# Side-chain requirements of a minibinder for an azoreductase

## Sequences and site

The target is the FMN-dependent NADH-azoreductase of Mycoplasmopsis felis, or a domain of it: MNTTHSETYLTKNNIPNYWNEIDADFWINKLKETDLLILSSSMVNFASPVVVKNFIDSICVADKTFSYKYSKKGDAIGLLTNLSVILITSQGAPEGWYQWGNHKEWLKGTFKFLGAKSIKTLSIDGTKVKPISDIKPIQYAQDIKEKLIELIK

The starting design is a minibinder of 79 residues: SSFRVSFLFFKRGGARFGFISIEEADGSTRHLIAIFADALIFSPLFRLLRRRFIGDSADDDDDDDDDDASEADVDVARD

A model of the two together, with the target as the first chain:
């Protein structure tokens, strides 16, 4: 029997509310204890949202999440080998409409660089173009539900 | 030994961050992080995570998430 159904909560003891109290060491240590990261993100102005970019910048640190010390070819070796990642991305334009705007490949490549042992993806592209733009939001969520269930299996 | 799930959840910079700890029957603990920077799929994905890891899902509750929206604020892990 579960005791914490559908609860969300912020506490000062567990997760500080202050922007500058959550730093790179917090996220890196947390990720090294984490089995699965689920990251859902839309593309904003051809890139990941600022909060996602800040998260990525906090966790990409030499000798903590990647290292050149173990490389035979001079490339970095990712250290987050404990981590499985599920990336769920969305964008208004269909895939490939803007060559400079491919935030999902940037995210996928980043976690591959960090050594994630598994990366699963779901891409929801073209949300502002037919046919998806003609679908009500609640109906659209229902239409992708089966894909979401399979992804988190 | 009870099966426990806890969600710790906060908002920052237009995204929602969640820490999920699942105590397995064998005494091990599984740790998940969920980051939602896309409002379009937050509610259905949050409902699926809750049902997948809480294990208390009714078969027909997945077409209505009004309770999830009202409960998407902040919860404390098991007392």
């Amino acid at each position: 029997m579960n005791t914490t159904h559908s609860e969300t909560y912020l506490t000062k003891n567990n997760i500080p509310n202050y922007w500058n109290e959550i730093d790179a060491d917090f996220w890196i240590n947390k990720l090294k204890e984490t089995d699965l990261l689920i990251l859902s993100s839309s593309m904003v102005n051809f890139a990941s949202p600022v909060v996602v970019k800040n998260f990525i910048d906090s966790i990409c640190v030499a000798d903590k999440t990647f290292s050149y010390k173990y490389s035979k070819k001079g490339d970095a070796i990712g250290l987050l080998t404990n981590l499985s990642v599920i990336l769920i991305t969305s964008q208004g334009a269909p895939e490939g409409w803007y060559q400079w705007g491919n935030h999902k490949e940037w995210l996928k490549g980043t976690f591959k660089f960090l050594g994630a042992k598994s990366i699963k993806t779901l891409s929801i592209d073209g949300t502002k173009v037919k046919p998806i733009s003609d679908i009500k939001p609640i109906q659209y969520a229902q239409d992708i539900k089966e894909k979401l269930i399979e992804l988190i299996k | 030994s009870s099966f426990r799930v806890s969600f710790l959840f906060f908002k920052r910079g237009g995204a929602r961050f969640g820490f999920i700890s699942i105590e397995e029957a064998d005494g091990s603990t599984r740790h998940l992080i969920a980051i939602f920077a896309d409002a379009l799929i937050f509610s259905p994905l949050f409902r699926l995570l809750r049902r997948r890891f809480i294990g208390d899902s009714a078969d027909d509750d997945d077409d209505d998430d009004d309770d999830d929206a009202s409960e998407a604020d902040v919860d404390v892990a098991r007392d």

The site centres on the target strand running from L36 to S42. In the starting model, the binder's third strand pairs with it through backbone hydrogen bonds. The binder's first two strands lie on one side, against target W19, F26, W27 and V51, and its helix lies on the other, against target I88, I124 and the C-terminal helix.

All structures and outcomes here come from computation, and none has been measured. Each variant is compared with the reference, the best design up to that point. Substitutions always refer to the binder.

## The paired strand and the helix

With R30E, A37G and D56P together, predicted binding is weaker, and the starting design remains the reference. Binder R30 had rested on target D35, A37 had hydrogen-bonded to target S40 and S42, and D56 had no stable contact. The variant yields no reliable pose. Charge repulsion from target D35 or a more flexible strand could contribute, but these cannot be separated.

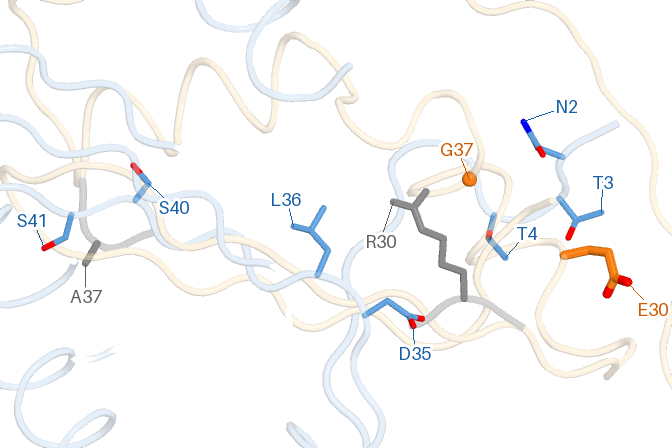
A37G and R30E, overlaid on the earlier pose near target D35, L36, S40 and S41, with old side chains gray, new ones orange and target residues blue. Throughout, dashed lines are the polar contacts of just the one model drawn; the description keeps to bonds found in a majority of the models.

The combination I35Q, I41H and V76F underperforms severely in silico, again without a dependable pose. Binder I35 had sat against target L37, L39 and F55, and I41 against target I88 and I124, while V76 made no lasting contact. Polar side chains probably suit these hydrophobic patches poorly, although no substitution is tested alone.

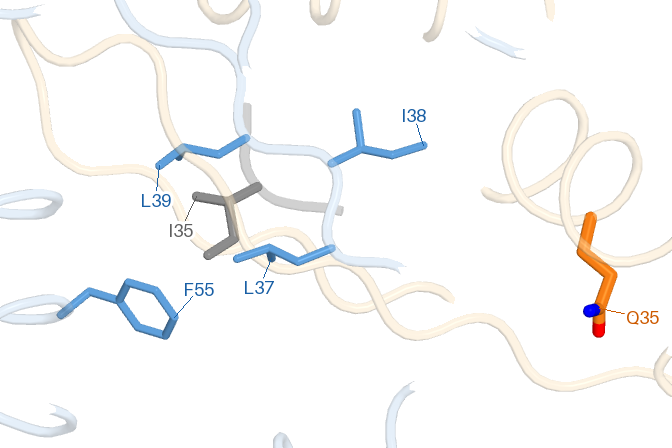
I35Q, overlaid on the earlier pose beside target L37, I38, L39 and F55.

L49M, I54V and A77Q leave predicted affinity essentially unchanged and are not kept. The pose shifts, and helix position 49 exchanges target I38 for target L148 and I149, one hydrophobic contact for another. Binder positions 54 and 77 have no consistent partner before or after.

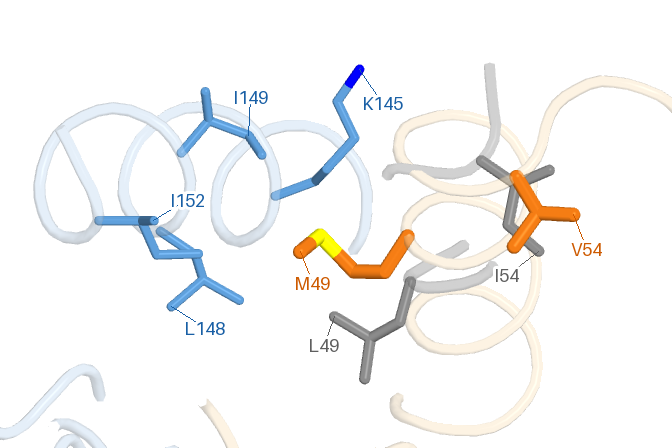
L49M and I54V near target K145, L148, I149 and I152, with the old binder overlaid on the new pose.

## The third strand and the start of the helix

H31R improves the modelled interface and becomes the reference. Arginine keeps the backbone hydrogen bonds that histidine made with target D35 and L36, so those do not explain the gain. The pose shifts: binder F36 settles on target I38 and S40, and R30 bonds to the backbone of target I152, while F10 and F17 each lose some packing. The benefit may come from this reseating.

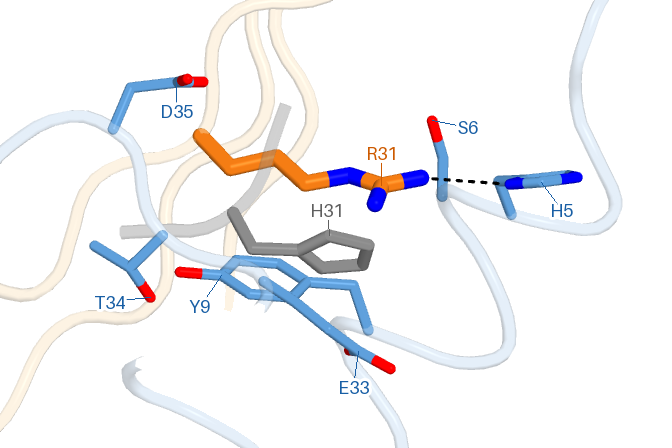
H31R among target H5, S6, Y9, E33, T34 and D35.

When A37P, A69I and V74Q are added, predicted affinity increases, and all three are carried forward. Proline at the end of the third strand gives up alanine's backbone hydrogen bond with target S40 and instead lies against target S40 and V51. Binder L40 also reaches target P137. Loop positions 69 and 74 remain without stable contacts, which makes A37P the likeliest contributor, though it is not isolated.

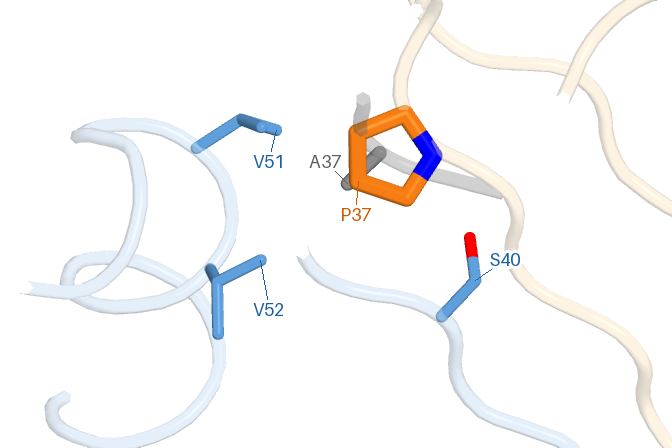
A37P beside target S40, V51 and V52.

I35W makes the modelled interaction much weaker and is discarded. Tryptophan keeps the backbone pairing with target I38 and S40 and the contacts with target L39 and F55, but trades target W27 and L37 for V51. The pose moves, and binder F36 leaves target I38. The indole ring appears too bulky for a space that isoleucine fits.

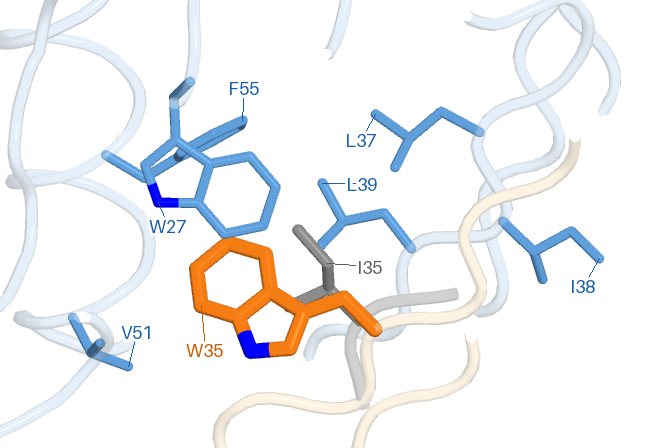
I35W among target W27, L37, I38, L39, V51 and F55.

S6D, P44A and F53L have no appreciable effect on predicted binding, so the reference stands. Binder P44 lies against target I138 and A141, which the smaller alanine only brushes. Position 6 loses a marginal contact with target L10, and position 53 has no regular partner in either form. These contacts seem to be peripheral.

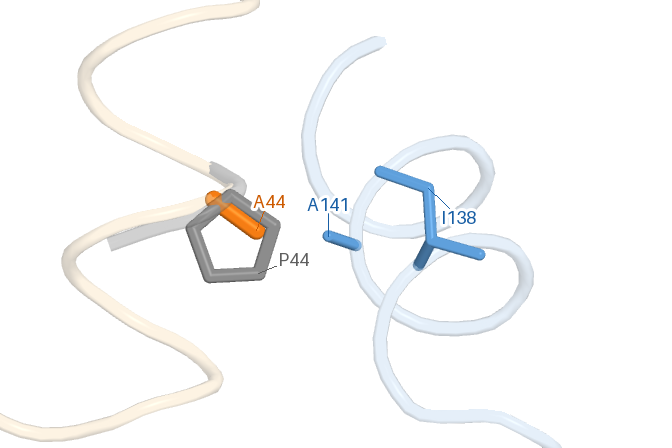
P44A next to target I138 and A141.

Predicted binding is stronger with L40P, which enters the reference. The residue's own contact does not account for this, since leucine lay against target P137 and proline only grazes it. Elsewhere, binder P44 gains target P137, F17 gains target W19, and R12 bonds to the backbone of target P16. Proline may stiffen the loop leading into the helix and so help position the rest of the binder.

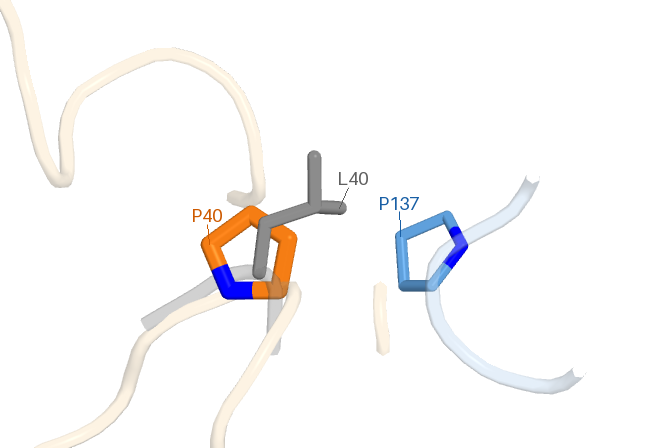
L40P next to target P137.

With R31I, the modelled interface deteriorates sharply, and arginine is retained. In the current reference, binder R31 lies against target H5 and Y9 and makes backbone hydrogen bonds with target D35 and L36. Isoleucine loses all of these, only skimming target T34 and L36, and the pose shifts. Because histidine also supported the pairing, this end of the strand may need a polar side chain.

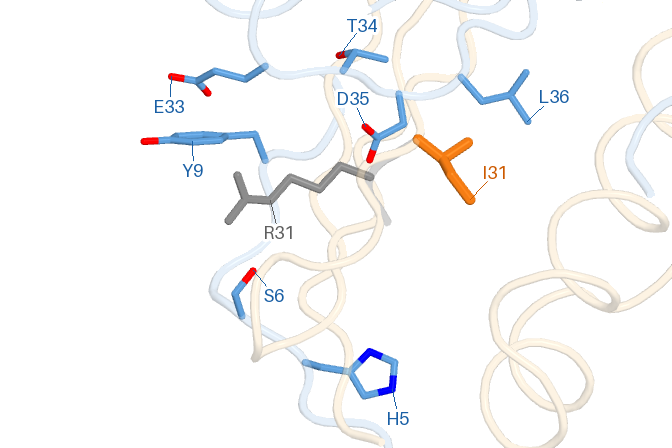
R31I near target H5, Y9, T34, D35 and L36.

## The first and second strands

Predicted affinity decreases with R12N, which is not adopted. Binder R12 reaches from the first strand to a target loop, bonding to the backbone of I15 and P16 and lying along I15 and N17. Asparagine makes only faint contact with target Y18 and W19. It can form hydrogen bonds but is probably too short to make these.

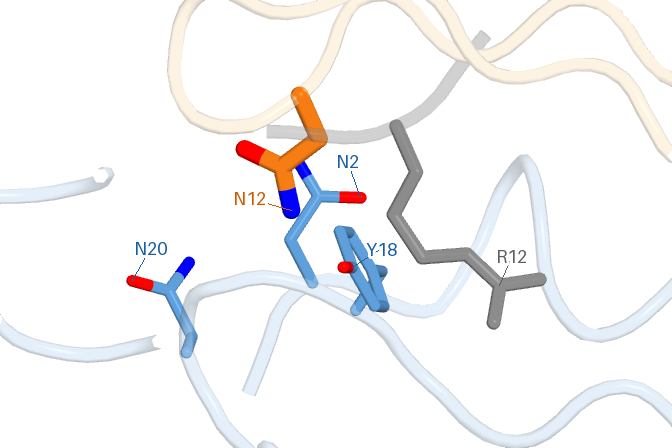
R12N near target N2, Y18 and N20, with the old binder overlaid on the new pose.

A variant carrying F17M, F19P and A77V underperforms the reference by a wide margin in silico. Binder F17 had covered target W19 and W27, and F19 target I15, F26, W27 and K30. Neither replacement holds a contact, V77 only grazes target M43, and the pose shifts. Both the loss of aromatic packing and a proline within the second strand are plausible causes.

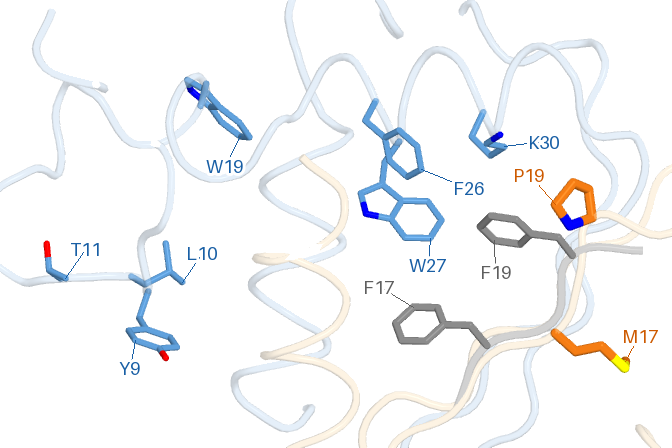
F19P and F17M near target W19, F26, W27 and K30.

F19L alone leaves the modelled interaction about as strong as before and is not kept. Leucine makes only light contact with target F26, W27 and K30, while binder A15, I33 and P37 gain packing that may compensate. A ring at position 19 therefore seems dispensable.

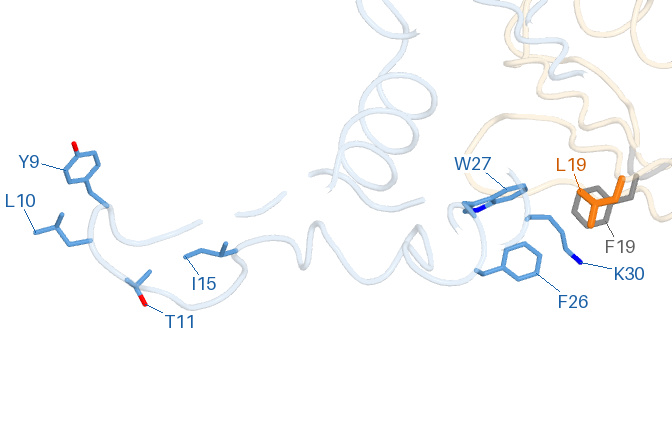
F19L near target I15, F26, W27 and K30.

F17Y performs on a par with the reference in silico, so phenylalanine stays. Tyrosine keeps target W27 but loses target W19, and its hydroxyl adds no hydrogen bond to the target. Binder R12 also loses its bond to target P16, suggesting that this bond alone does not explain the cost of R12N.

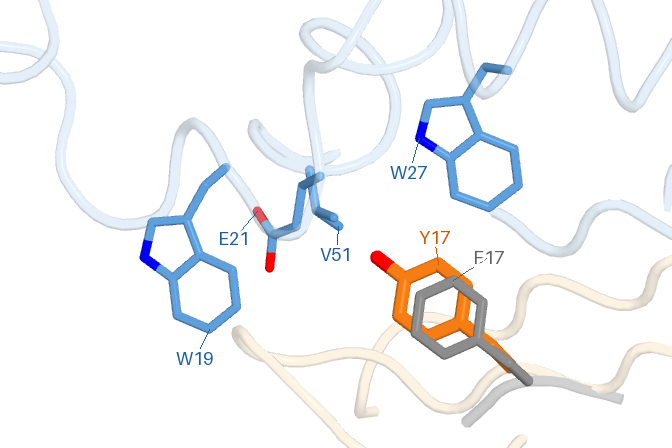
F17Y among target W19, E21, W27 and V51.

## The helix and the margins of the sheet

F42V weakens predicted binding and is set aside. From the helix, binder F42 spans two target strands, touching S40 to S42 on one and I88 to S90 on the other. Valine reaches only target S40, so it is probably too short to bridge them.

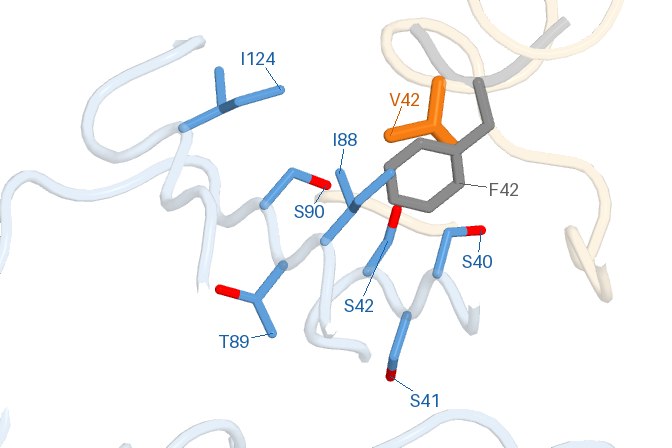
F42V beside target S40, S41, S42, I88, T89 and S90.

Under F7M, R31L and F36H, the modelled interaction gets far weaker, and the reference is unchanged. Leucine at 31 touches target L36 and I38 but, like isoleucine, loses the backbone pairing and target H5 and Y9. In the shifted pose, position 36 leaves target I38 and I88 for P49, V51 and V52, with a hydrogen bond to target S40. Position 7 loses a slight contact with target L10. The resemblance to R31I implicates position 31, although F36H may share responsibility.

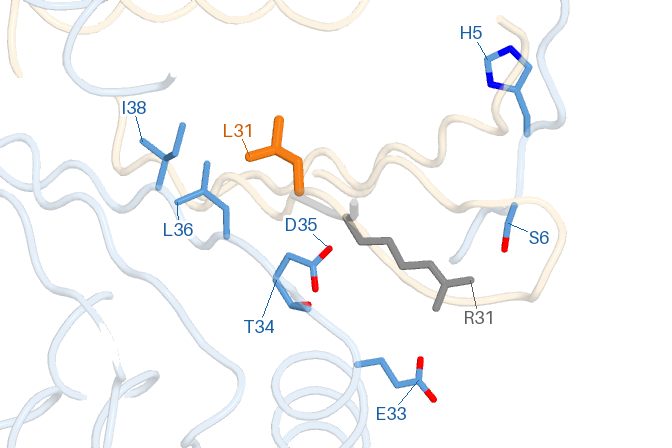
R31L near target H5, E33, T34, D35, L36 and I38.

Predicted affinity holds steady with E23R, which is not carried forward. This second-strand position has no persistent target contact with either charge, which probably explains the tolerance. A few contacts change elsewhere without net effect.

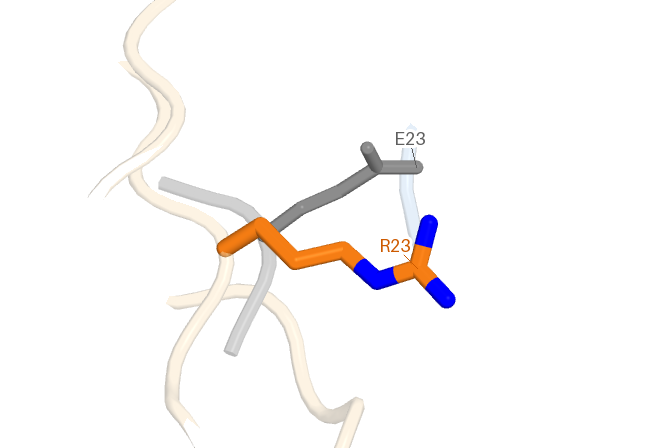
E23R, with no target residue close enough to be drawn.

R30Y neither improves nor degrades the modelled interface, and arginine remains. Tyrosine still rests on target D35 and adds target L36, but lacks the hydrogen bond to the backbone of target I152. The added packing may offset that loss, and a positive charge appears unnecessary here.

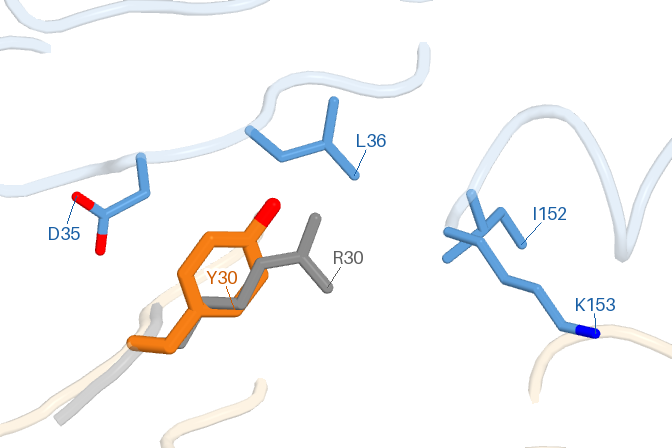
R30Y near target D35, L36, I152 and K153.

With L8Q, F42Q and D79F, predicted binding is about the same, and none is adopted. Binder position 8 loses target L10 and K12, and position 79 loses a faint contact with target K128. Glutamine at 42 gives up most of phenylalanine's packing, but touches target S40 and hydrogen-bonds to target S90. Unlike valine, it still links the two target strands, which may be why it is tolerated in this combination.

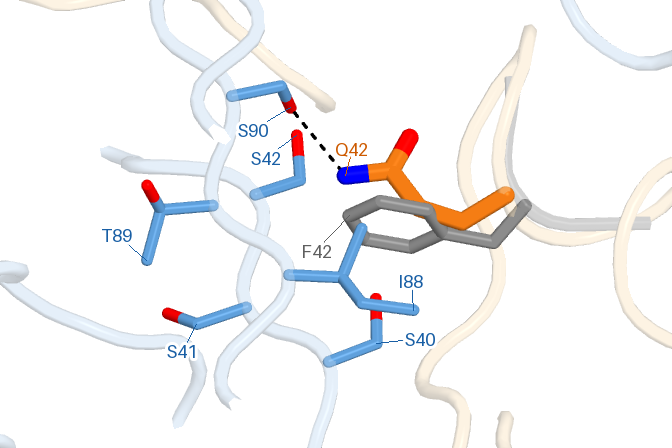
F42Q beside target S40, S41, S42, I88, T89 and S90.

## The complete interface

The best design carries H31R, A37P, L40P, A69I and V74Q. It greatly outperforms the starting design in silico, and its interface is predicted with confidence.

Its sequence is: SSFRVSFLFFKRGGARFGFISIEEADGSTRRLIAIFPDAPIFSPLFRLLRRRFIGDSADDDDDDDDDDISEADQDVARD

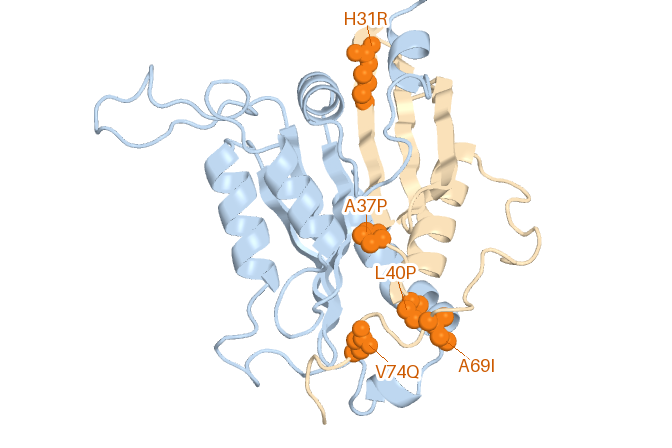
The final complex, with the target pale blue, the binder pale orange and side chains that differ from the start shown as orange spheres.

The predictions favor a binder whose third strand pairs with the target from D35 to S40 through positions 31, 33 and 35. At binder position 31 they favor arginine, lying against target H5 and Y9, and at 35 a compact hydrophobic side chain, isoleucine, facing target W27, L37, L39 and F55. They also favor proline at 40 and, less certainly, at 37.

On the flanks, the models favor a long side chain at binder position 42 that links target S40 and S90, by packing or perhaps by hydrogen bonding, and arginine at 12 to reach the target loop around I15. Binder positions 17 and 19 cover the aromatic patch around target W27, accepting tyrosine and leucine respectively, while positions 23 and 30 show some latitude.

The predictions argue against tryptophan at binder position 35, aliphatic residues at 31, and short side chains at 12 or 42. On the weaker evidence of combined substitutions, they also disfavor polar residues at 35 and 41 and proline within the second strand.